# Substitutions in a minibinder against a YHS domain protein

The starting design was a helical minibinder of 78 residues, set against a YHS domain-containing (seleno)protein from Flavobacteriaceae.

Target: MKYSLLIISFFLISGCAPTSERYNLGDGYVAYGFDVVSYFEGKPVKGLDDFIVEYDGVSLKFATEAHAQTFERNPGQFLPQYGGFCAYAIAEGERVDIDPETYQILDGKLYLFYNAWGTNTLELWSREGPEILRDRADRNWSEMIK

Starting design: DDENKFIIEAAADLLKHGGKGDPEFKKEAIKLFIKAIRKNSRDKEKAKEVTEEILDFLRENGLSREIMLFINELKKLQ

Structure prediction before any mutation:
């Protein structure tokens, strides 16, 4: 009796969600190319083509070299939560696009929101309780990026 | 138009009477809303009016998740 031993190797595959599920891009950039550091200065502004940073497979624009360097030193501090998807939508378990000028800084973190068709989800978020919805969005996001 | 009204009312009924806790009724209602918009695809002002009417209904009824589902489907039409 002849036996051929077939060794079936199972490759361990990383469980990380693909980039398009981890980041919301507008015009090819996080936050539609708005300078994510500028939000923390209270005046979100569009970045410039001169100051593009590649990070984790996505592109960001900055208004100044100093902001680009600030981001590179601590990207997690300045990246919008939930990859830049609408925070209110993530609390509802959905990936929805945003208006880069509709935002909130909550406990030192950047949240972006959908605002179109007469529907401003920052207003819904504020009315329904930002801290409660953030806790729900954080849980949902953890599951959605597995 | 009477056909748009009928479609929107059917979707609203699914959300109010058949859609409590059942995700398939939510999906069907959203498809009906999108159908109503598509019927007006050649009349941009009418399509916008129908879209706003649907969003007003969803907001007035506190249907937050359905707003988000509808917005996602609406984006696919663009």
């Amino acid at each position: 009796m002849k036996y051929s031993l077939l060794i079936i190797s199972f490759f361990l595959i990383s469980g990380c969600a693909p980039t398009s599920e981890r980041y919301n891009l507008g015009d090819g950039y996080v936050a539609y190319g708005f300078d994510v550091v500028s939000y923390f200065e209270g005046k979100p502004v569009k970045g410039l083509d001169d100051f593009i940073v590649e990070y984790d497979g996505v592109s960001l624009k900055f208004a100044t070299e100093a902001h680009a360097q600030t981001f590179e030193r601590n990207p997690g501090q300045f990246l919008p939560q939930y990859g830049g998807f609408c925070a209110y939508a993530i609390a509802e378990g959905e990936r929805v696009d945003i208006d880069p000028e509709t935002y909130q800084i909550l406990d030192g973190k950047l949240y972006l929101f959908y605002n179109a068709w007469g529907t401003n989800t920052l207003e819904l978020w504020s009315r329904e309780g930002p801290e409660i919805l953030r806790d729900r969005a954080d849980r949902n996001w953890s599951e959605m990026i597995k | 138009d009477d056909e748009n009204k009928f479609i929107i009312e059917a979707a609203a009924d699914l959300l109010k009477h058949g859609g409590k806790g059942d995700p398939e009724f939510k999906k069907e209602a959203i498809k009906l809303f999108i159908k109503a918009i598509r019927k007006n695809s050649r009349d941009k002002e009418k399509a916008k009016e129908v879209t706003e009417e649907i969003l007003d209904f969803l907001r007035e009824n506190g249907l937050s998740r359905e707003i988000m589902l509808f917005i996602n489907e609406l984006k696919k039409l663009q």

The binder's third helix lay against Trp117 of a target loop. Its fourth helix crossed the target surface from Tyr88 to Asp97, with binder Met68 nestled among Tyr88, Ala89, Glu92, Glu94, Val96 and Thr121. All structures and outcomes here were computed, and none was measured. Each candidate was made from, and compared with, the best design so far, called the parent. Substitutions always refer to the binder.

## Candidate 1: G19N + T51V + R59I + R65K

Binder Thr51 touched target Trp117, Arg59 hydrogen-bonded to Thr119, and Arg65 engaged Glu94 and the Glu92 backbone. Gly19, in a loop, had no lasting contact. Computed binding fell sharply. No reliable complex emerged, and no single substitution could be blamed.

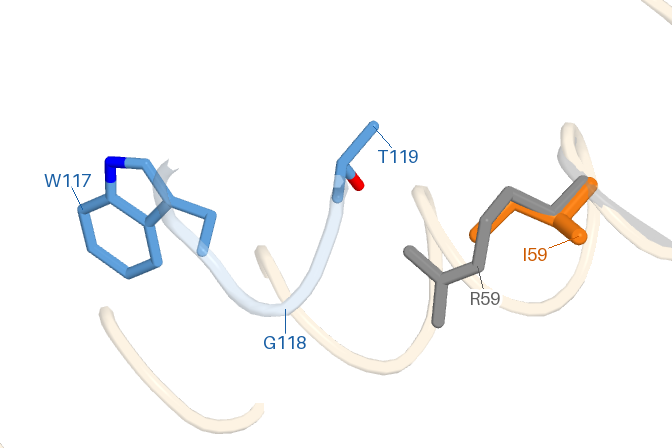
R59I overlaid on the parent's pose near target Trp117, Gly118 and Thr119, with the old side chain gray, the new one orange and target residues blue. Here and below, any dashes link polar atoms that lie close in one sampled model; the text counts only contacts that most of the models share.

## Candidate 2: K48R + S64E + I67L + N72T

Binder Lys48 rested on target Trp117, Ser64 hydrogen-bonded to Tyr88, Ile67 grazed Thr119, and Asn72 bonded to Glu94 and the Arg95 backbone. The candidate was predicted to bind worse. The binder moved, and Glu64 paired with target Arg127, but Arg48 and Thr51 left Trp117 and Thr72 lacked the asparagine's hydrogen bonds. New salt bridges apparently did not repay these losses.

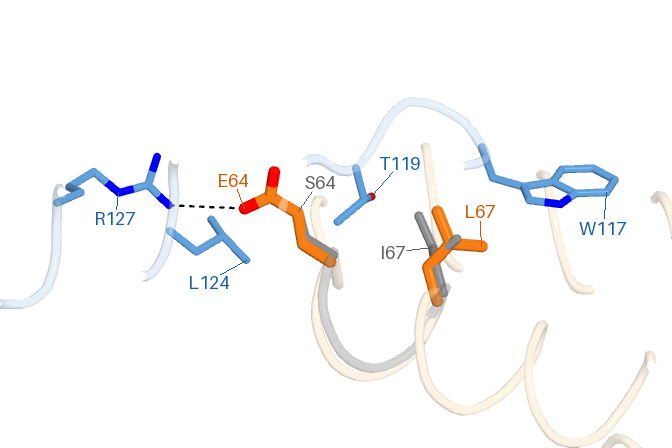
S64E and I67L with target Trp117, Thr119, Leu124 and Arg127, the parent overlaid on the new pose.

## Candidate 3: L69E

Leu69, in the binder's fourth helix, leaned against target Glu94. Its replacement was predicted to be very damaging and left the binder without a dependable placement. A carboxylate here would probably be repelled by Glu94.

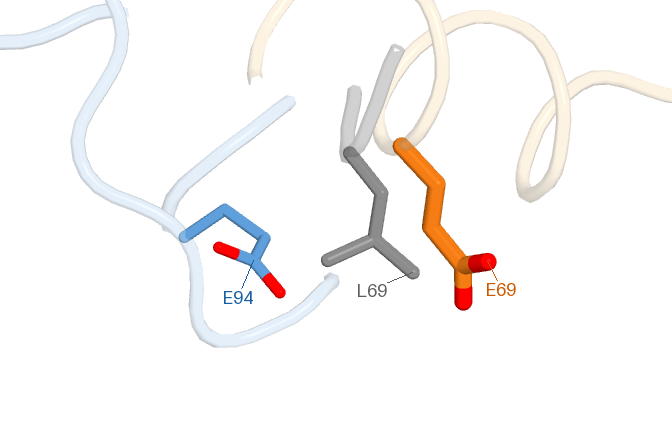
L69E beside target Glu94.

## Candidate 4: I34T + R59T + L69A + L74V

Binder Arg59 bonded to target Thr119, Leu69 touched Glu94 and Leu74 touched Trp117, while Ile34 of the second helix had no regular partner. This set was expected to hurt badly. The binding position became uncertain, perhaps because several contacting side chains shrank at once.

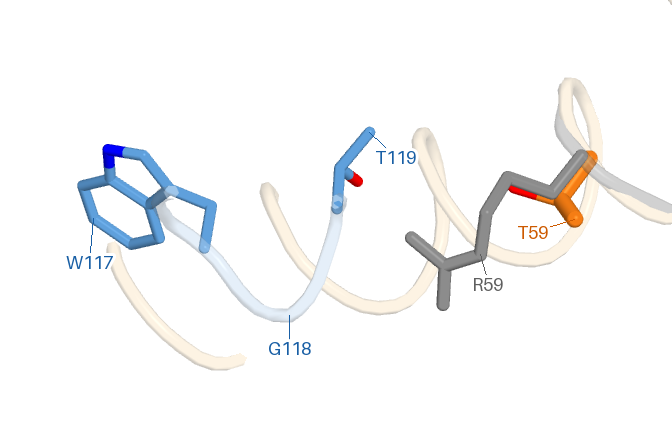
R59T overlaid on the parent's pose near target Trp117, Gly118 and Thr119.

## Candidate 5: S64R

Binder Ser64 sat against target Tyr88 and Glu92, hydrogen-bonding to the tyrosine. With arginine, computed binding went down steeply, and no convincing arrangement was found. Although the nearby acids might seem to invite a positive charge, the site probably lacked room for so large a residue.

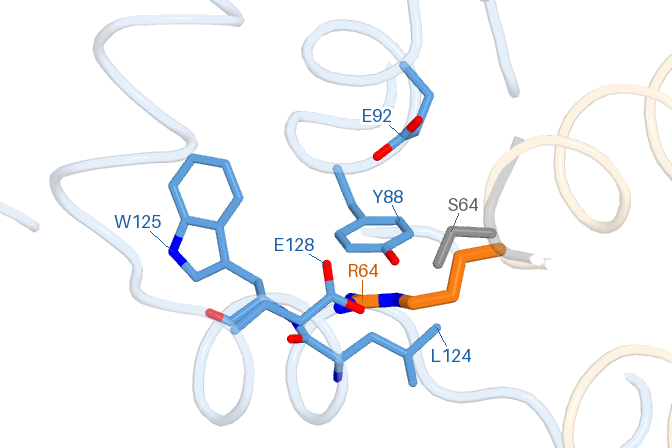
S64R overlaid on the parent's pose among target Tyr88, Glu92, Leu124, Trp125 and Glu128.

## Candidate 6: R59V

Arg59 reached from the binder's third helix to hydrogen-bond with target Thr119. Valine was predicted to bind worse, and its complex could not be modelled reliably. A short, branched side chain presumably could not span the same gap.

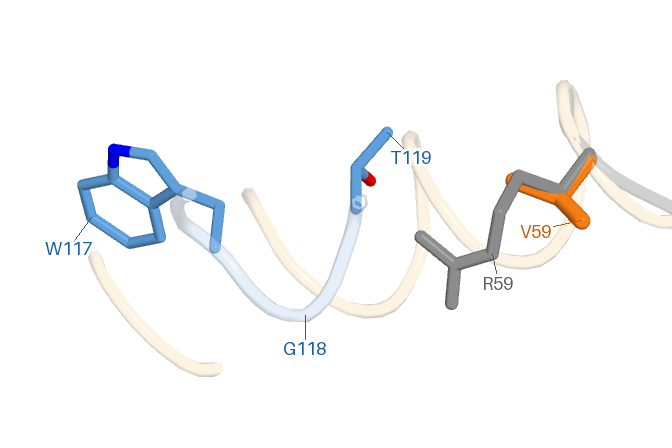
R59V overlaid on the parent's pose near target Trp117, Gly118 and Thr119.

## Candidate 7: A47F

Ala47, in the binder's third helix, made no consistent contact with the target. Phenylalanine was predicted to be highly advantageous, and this candidate became the parent. The new ring lay against target Trp117, and binder Arg59 now touched Leu124. Covering more of the tryptophan's broad, nonpolar face was the likely benefit.

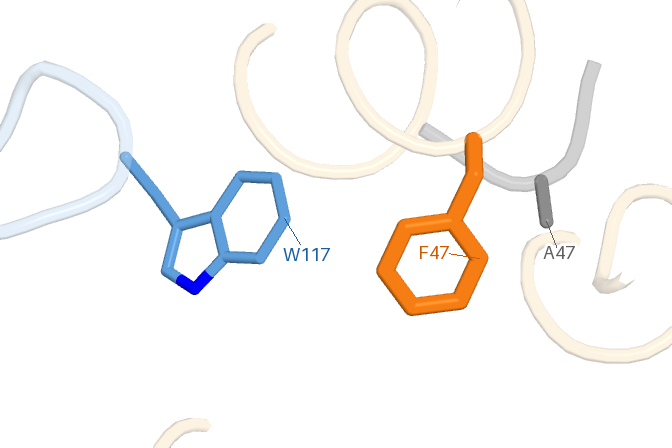
A47F beside target Trp117.

## Candidate 8: F47H + E52D + R59K + N72F

In the new parent, binder Phe47 and Glu52 touched target Trp117, Arg59 touched Leu124, and Asn72 bonded to the Arg95 backbone. The candidate was predicted to bind far worse and had no trustworthy docking position. A more polar ring at 47 and the loss of the amide at 72 may both have contributed.

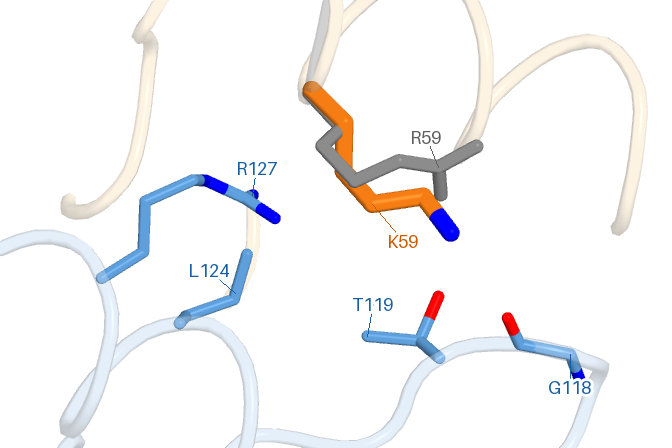
R59K overlaid on the parent's pose near target Gly118, Thr119, Leu124 and Arg127.

## Candidate 9: S64G + R65K + I71V + L74I

Binder Ser64 bonded to target Tyr88, Arg65 paired with Glu94, Ile71 touched Tyr114, and Leu74 touched Trp117. Computed binding went up, and all four substitutions passed into the parent.

Gly64 only brushed Tyr88 and Glu92. Lys65 kept the salt bridge while adding contact with Glu92 and a hydrogen bond to its backbone. Val71 met both Val96 and Tyr114, Ile74 stayed on Trp117, and Met68 made contact with Thr121. Smaller side chains may have let the helix seat better, though the credit belonged to the group.

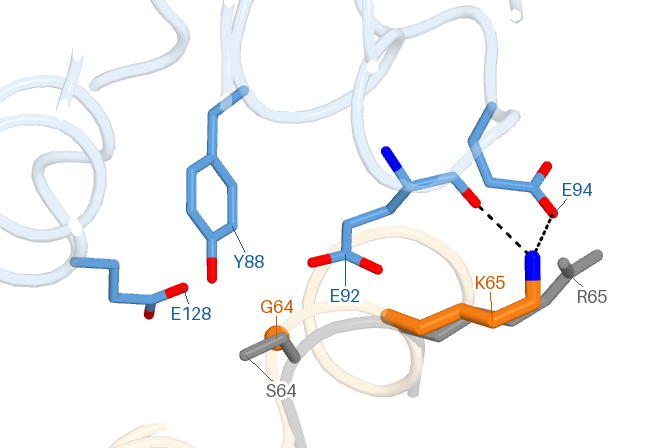
R65K and S64G with target Tyr88, Glu92, Glu94 and Glu128.

## Candidate 10: F47H + K48Q + L55A + Q78E

Binder Phe47, Lys48 and Leu55 all pressed against target Trp117, which the terminal Gln78 skimmed. These changes were expected to hurt severely. His47 kept its contact, but Gln48 and Ala55 scarcely reached the tryptophan and Glu78 lost touch. Thinner nonpolar cover around the ring was a plausible cause.

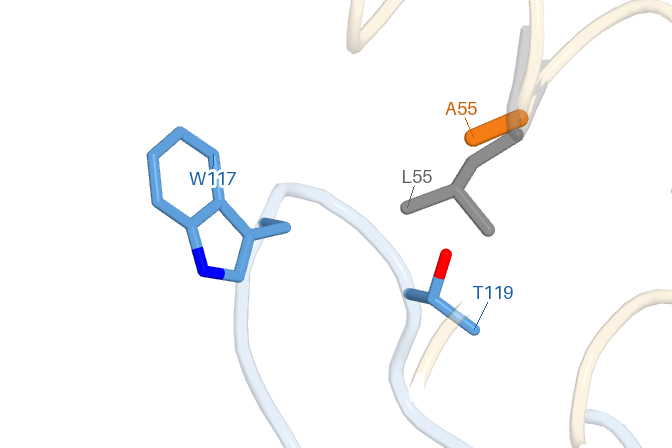
L55A near target Trp117 and Thr119.

## Candidate 11: L55W + R59E + K65R + I74N

Binder Leu55 and Ile74 flanked target Trp117, Arg59 touched Leu124, and Lys65 engaged Glu92 and Glu94. Computed binding dropped a long way, with no credible complex. Bulk at 55 or polarity at 74 could have disturbed the fit around Trp117.

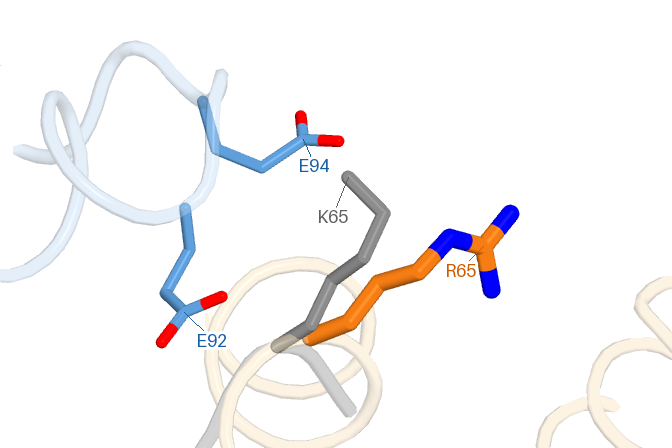
K65R overlaid on the parent's pose beside target Glu92 and Glu94.

## Candidate 12: D22S + L55Y + R59A + M68V

Binder Leu55 touched target Trp117, Arg59 touched Leu124, and Met68 filled the patch between Tyr88 and Val96. Asp22, in a loop, had no stable contact. The combination was predicted to be strongly damaging, and the binder's position was unresolved. Valine probably could not fill the methionine's space, although that change was not tested alone.

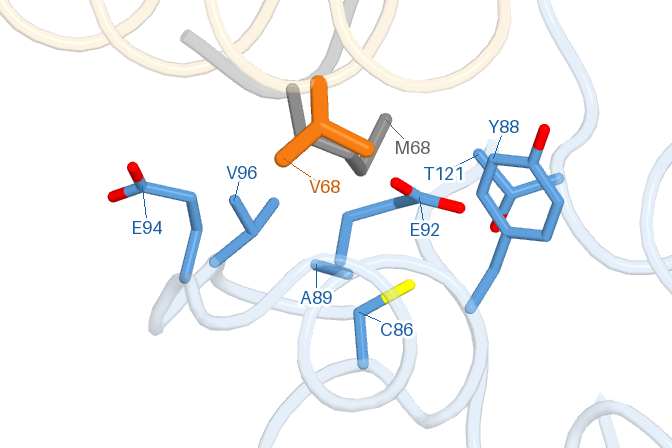
M68V among target Cys86, Tyr88, Ala89, Glu92, Glu94, Val96 and Thr121.

## Candidate 13: F47Y + K48L + L55M + K65N

Binder Phe47, Lys48 and Leu55 lined target Trp117, and Lys65 formed a salt bridge with Glu94. The candidate was predicted to bind much worse. All three replacements in the third helix still touched Trp117, but neutral Asn65 kept only the bond to the Glu92 backbone. Binder Lys75 also lost target Asp97, and Arg59 lost Leu124. The missing charge pairs may have outweighed a new hydrogen bond from Asn72 to Glu94.

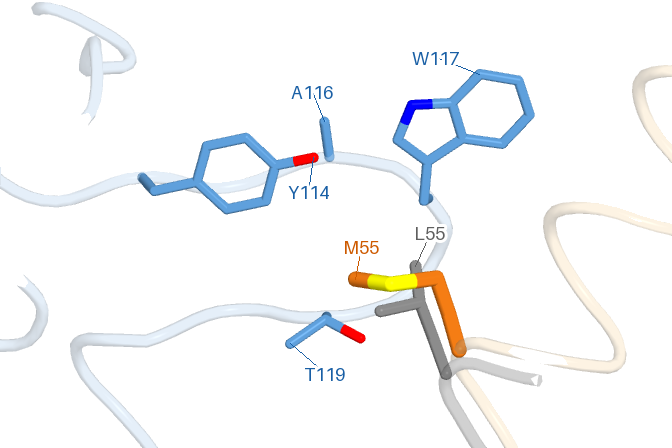
L55M near target Tyr114, Ala116, Trp117 and Thr119.

## Candidate 14: R59E + K65R + I74A + K75R

Binder Arg59 touched target Leu124, Ile74 touched Trp117, and Lys65 and Lys75 paired with Glu94 and Asp97, respectively. The set was predicted to be tolerated, with about the same binding, so the parent stayed.

Glu59 kept Leu124 and paired with target Arg127, Ala74 still touched Trp117, and both new arginines preserved the salt bridges. Arg75 also reached Tyr114 and Trp117, while Lys48 lost Trp117 and Val71 lost Val96. Gains and losses seemed to cancel. Since candidate 11 shared R59E + K65R, its decline more likely involved L55W or I74N.

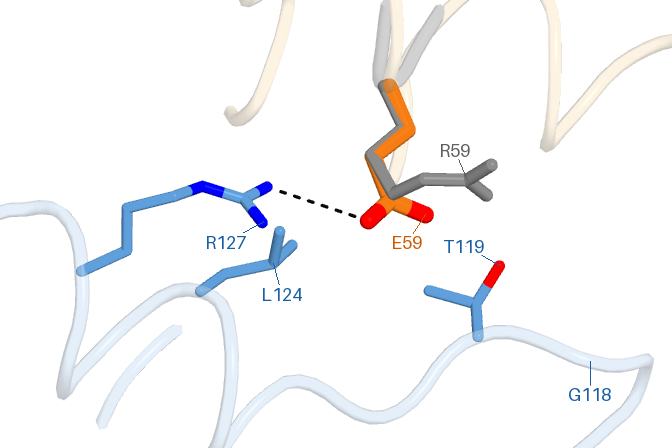
R59E near target Gly118, Thr119, Leu124 and Arg127.

## Candidate 15: L55Y + R59S + N72W + I74V

Binder Leu55 and Ile74 touched target Trp117, Arg59 touched Leu124, and Asn72 bonded to the Arg95 backbone. Computed binding went far down. Tyr55 bonded to the Trp117 backbone and Trp72 spread over Val96 and Asp97, but Ser59 and Val74 had no lasting partners. The binder also changed position, taking Phe47, Lys48 and Thr51 off Trp117. The larger rings may have displaced it.

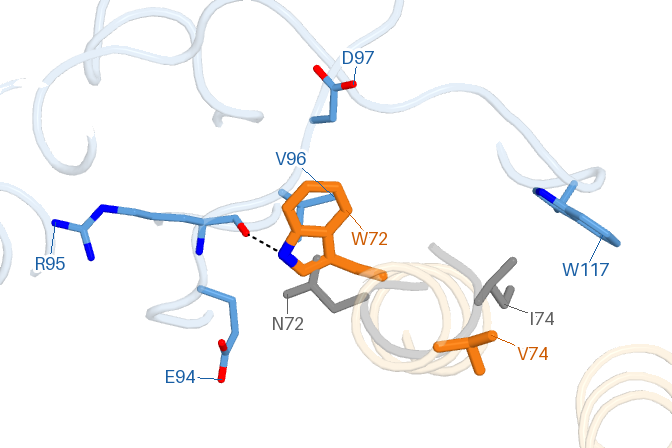
N72W and I74V with target Glu94, Arg95, Val96, Asp97 and Trp117.

## Candidate 16: I67L

Ile67, in the binder's fourth helix, lightly brushed target Thr119 and Leu124. Predicted binding was essentially unchanged, and the parent was retained. Leucine made the same faint contacts, though binder Val71 lost target Val96. This marginal position apparently accepted either isomer.

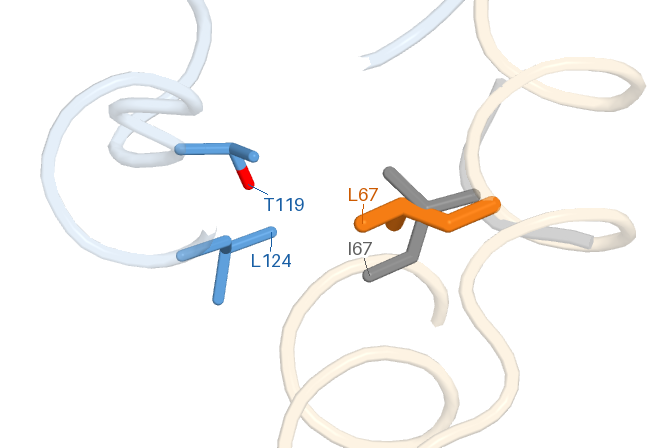
I67L near target Thr119 and Leu124.

## What the predictions favored

The best design was candidate 9, carrying A47F + S64G + R65K + I71V + L74I. It was predicted to bind far better than the start, with a confidently modelled interface.

Final design: DDENKFIIEAAADLLKHGGKGDPEFKKEAIKLFIKAIRKNSRDKEKFKEVTEEILDFLRENGLGKEIMLFVNEIKKLQ

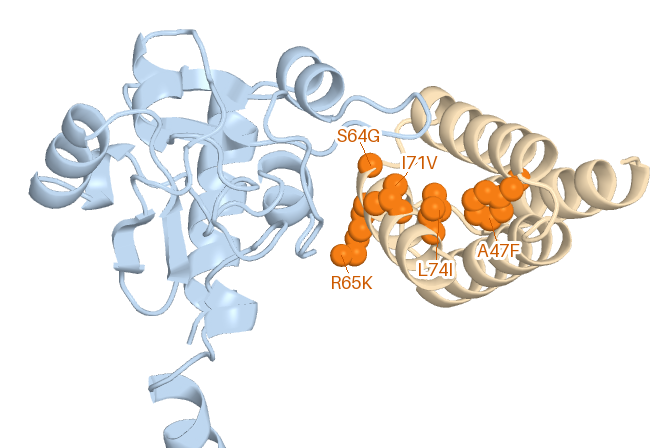
The final complex, with the target pale blue, the binder pale orange and side chains differing from the start as orange spheres.

The predictions favored enclosing target Trp117 with binder positions 47, 48, 51, 52, 55 and 74. Phenylalanine at 47 was the only substitution expected to help on its own. Leucine at 55 appeared worth keeping, although it was only ever changed in combinations.

Along the fourth helix, the favored pattern was a small residue at 64, methionine at 68, and nonpolar residues at 69 and 71. Lysine or arginine at 65 and 75 complemented target Glu94 and Asp97, while Asn72 bonded to the Arg95 backbone. Position 59 seemed to need enough length to reach target Leu124, and could carry either charge in a suitable setting.

The clearest things to avoid were arginine at 64, glutamate at 69 and valine at 59. The predictions also disfavored combinations that uncovered Trp117 or gave up the salt bridges, even when new contacts formed elsewhere.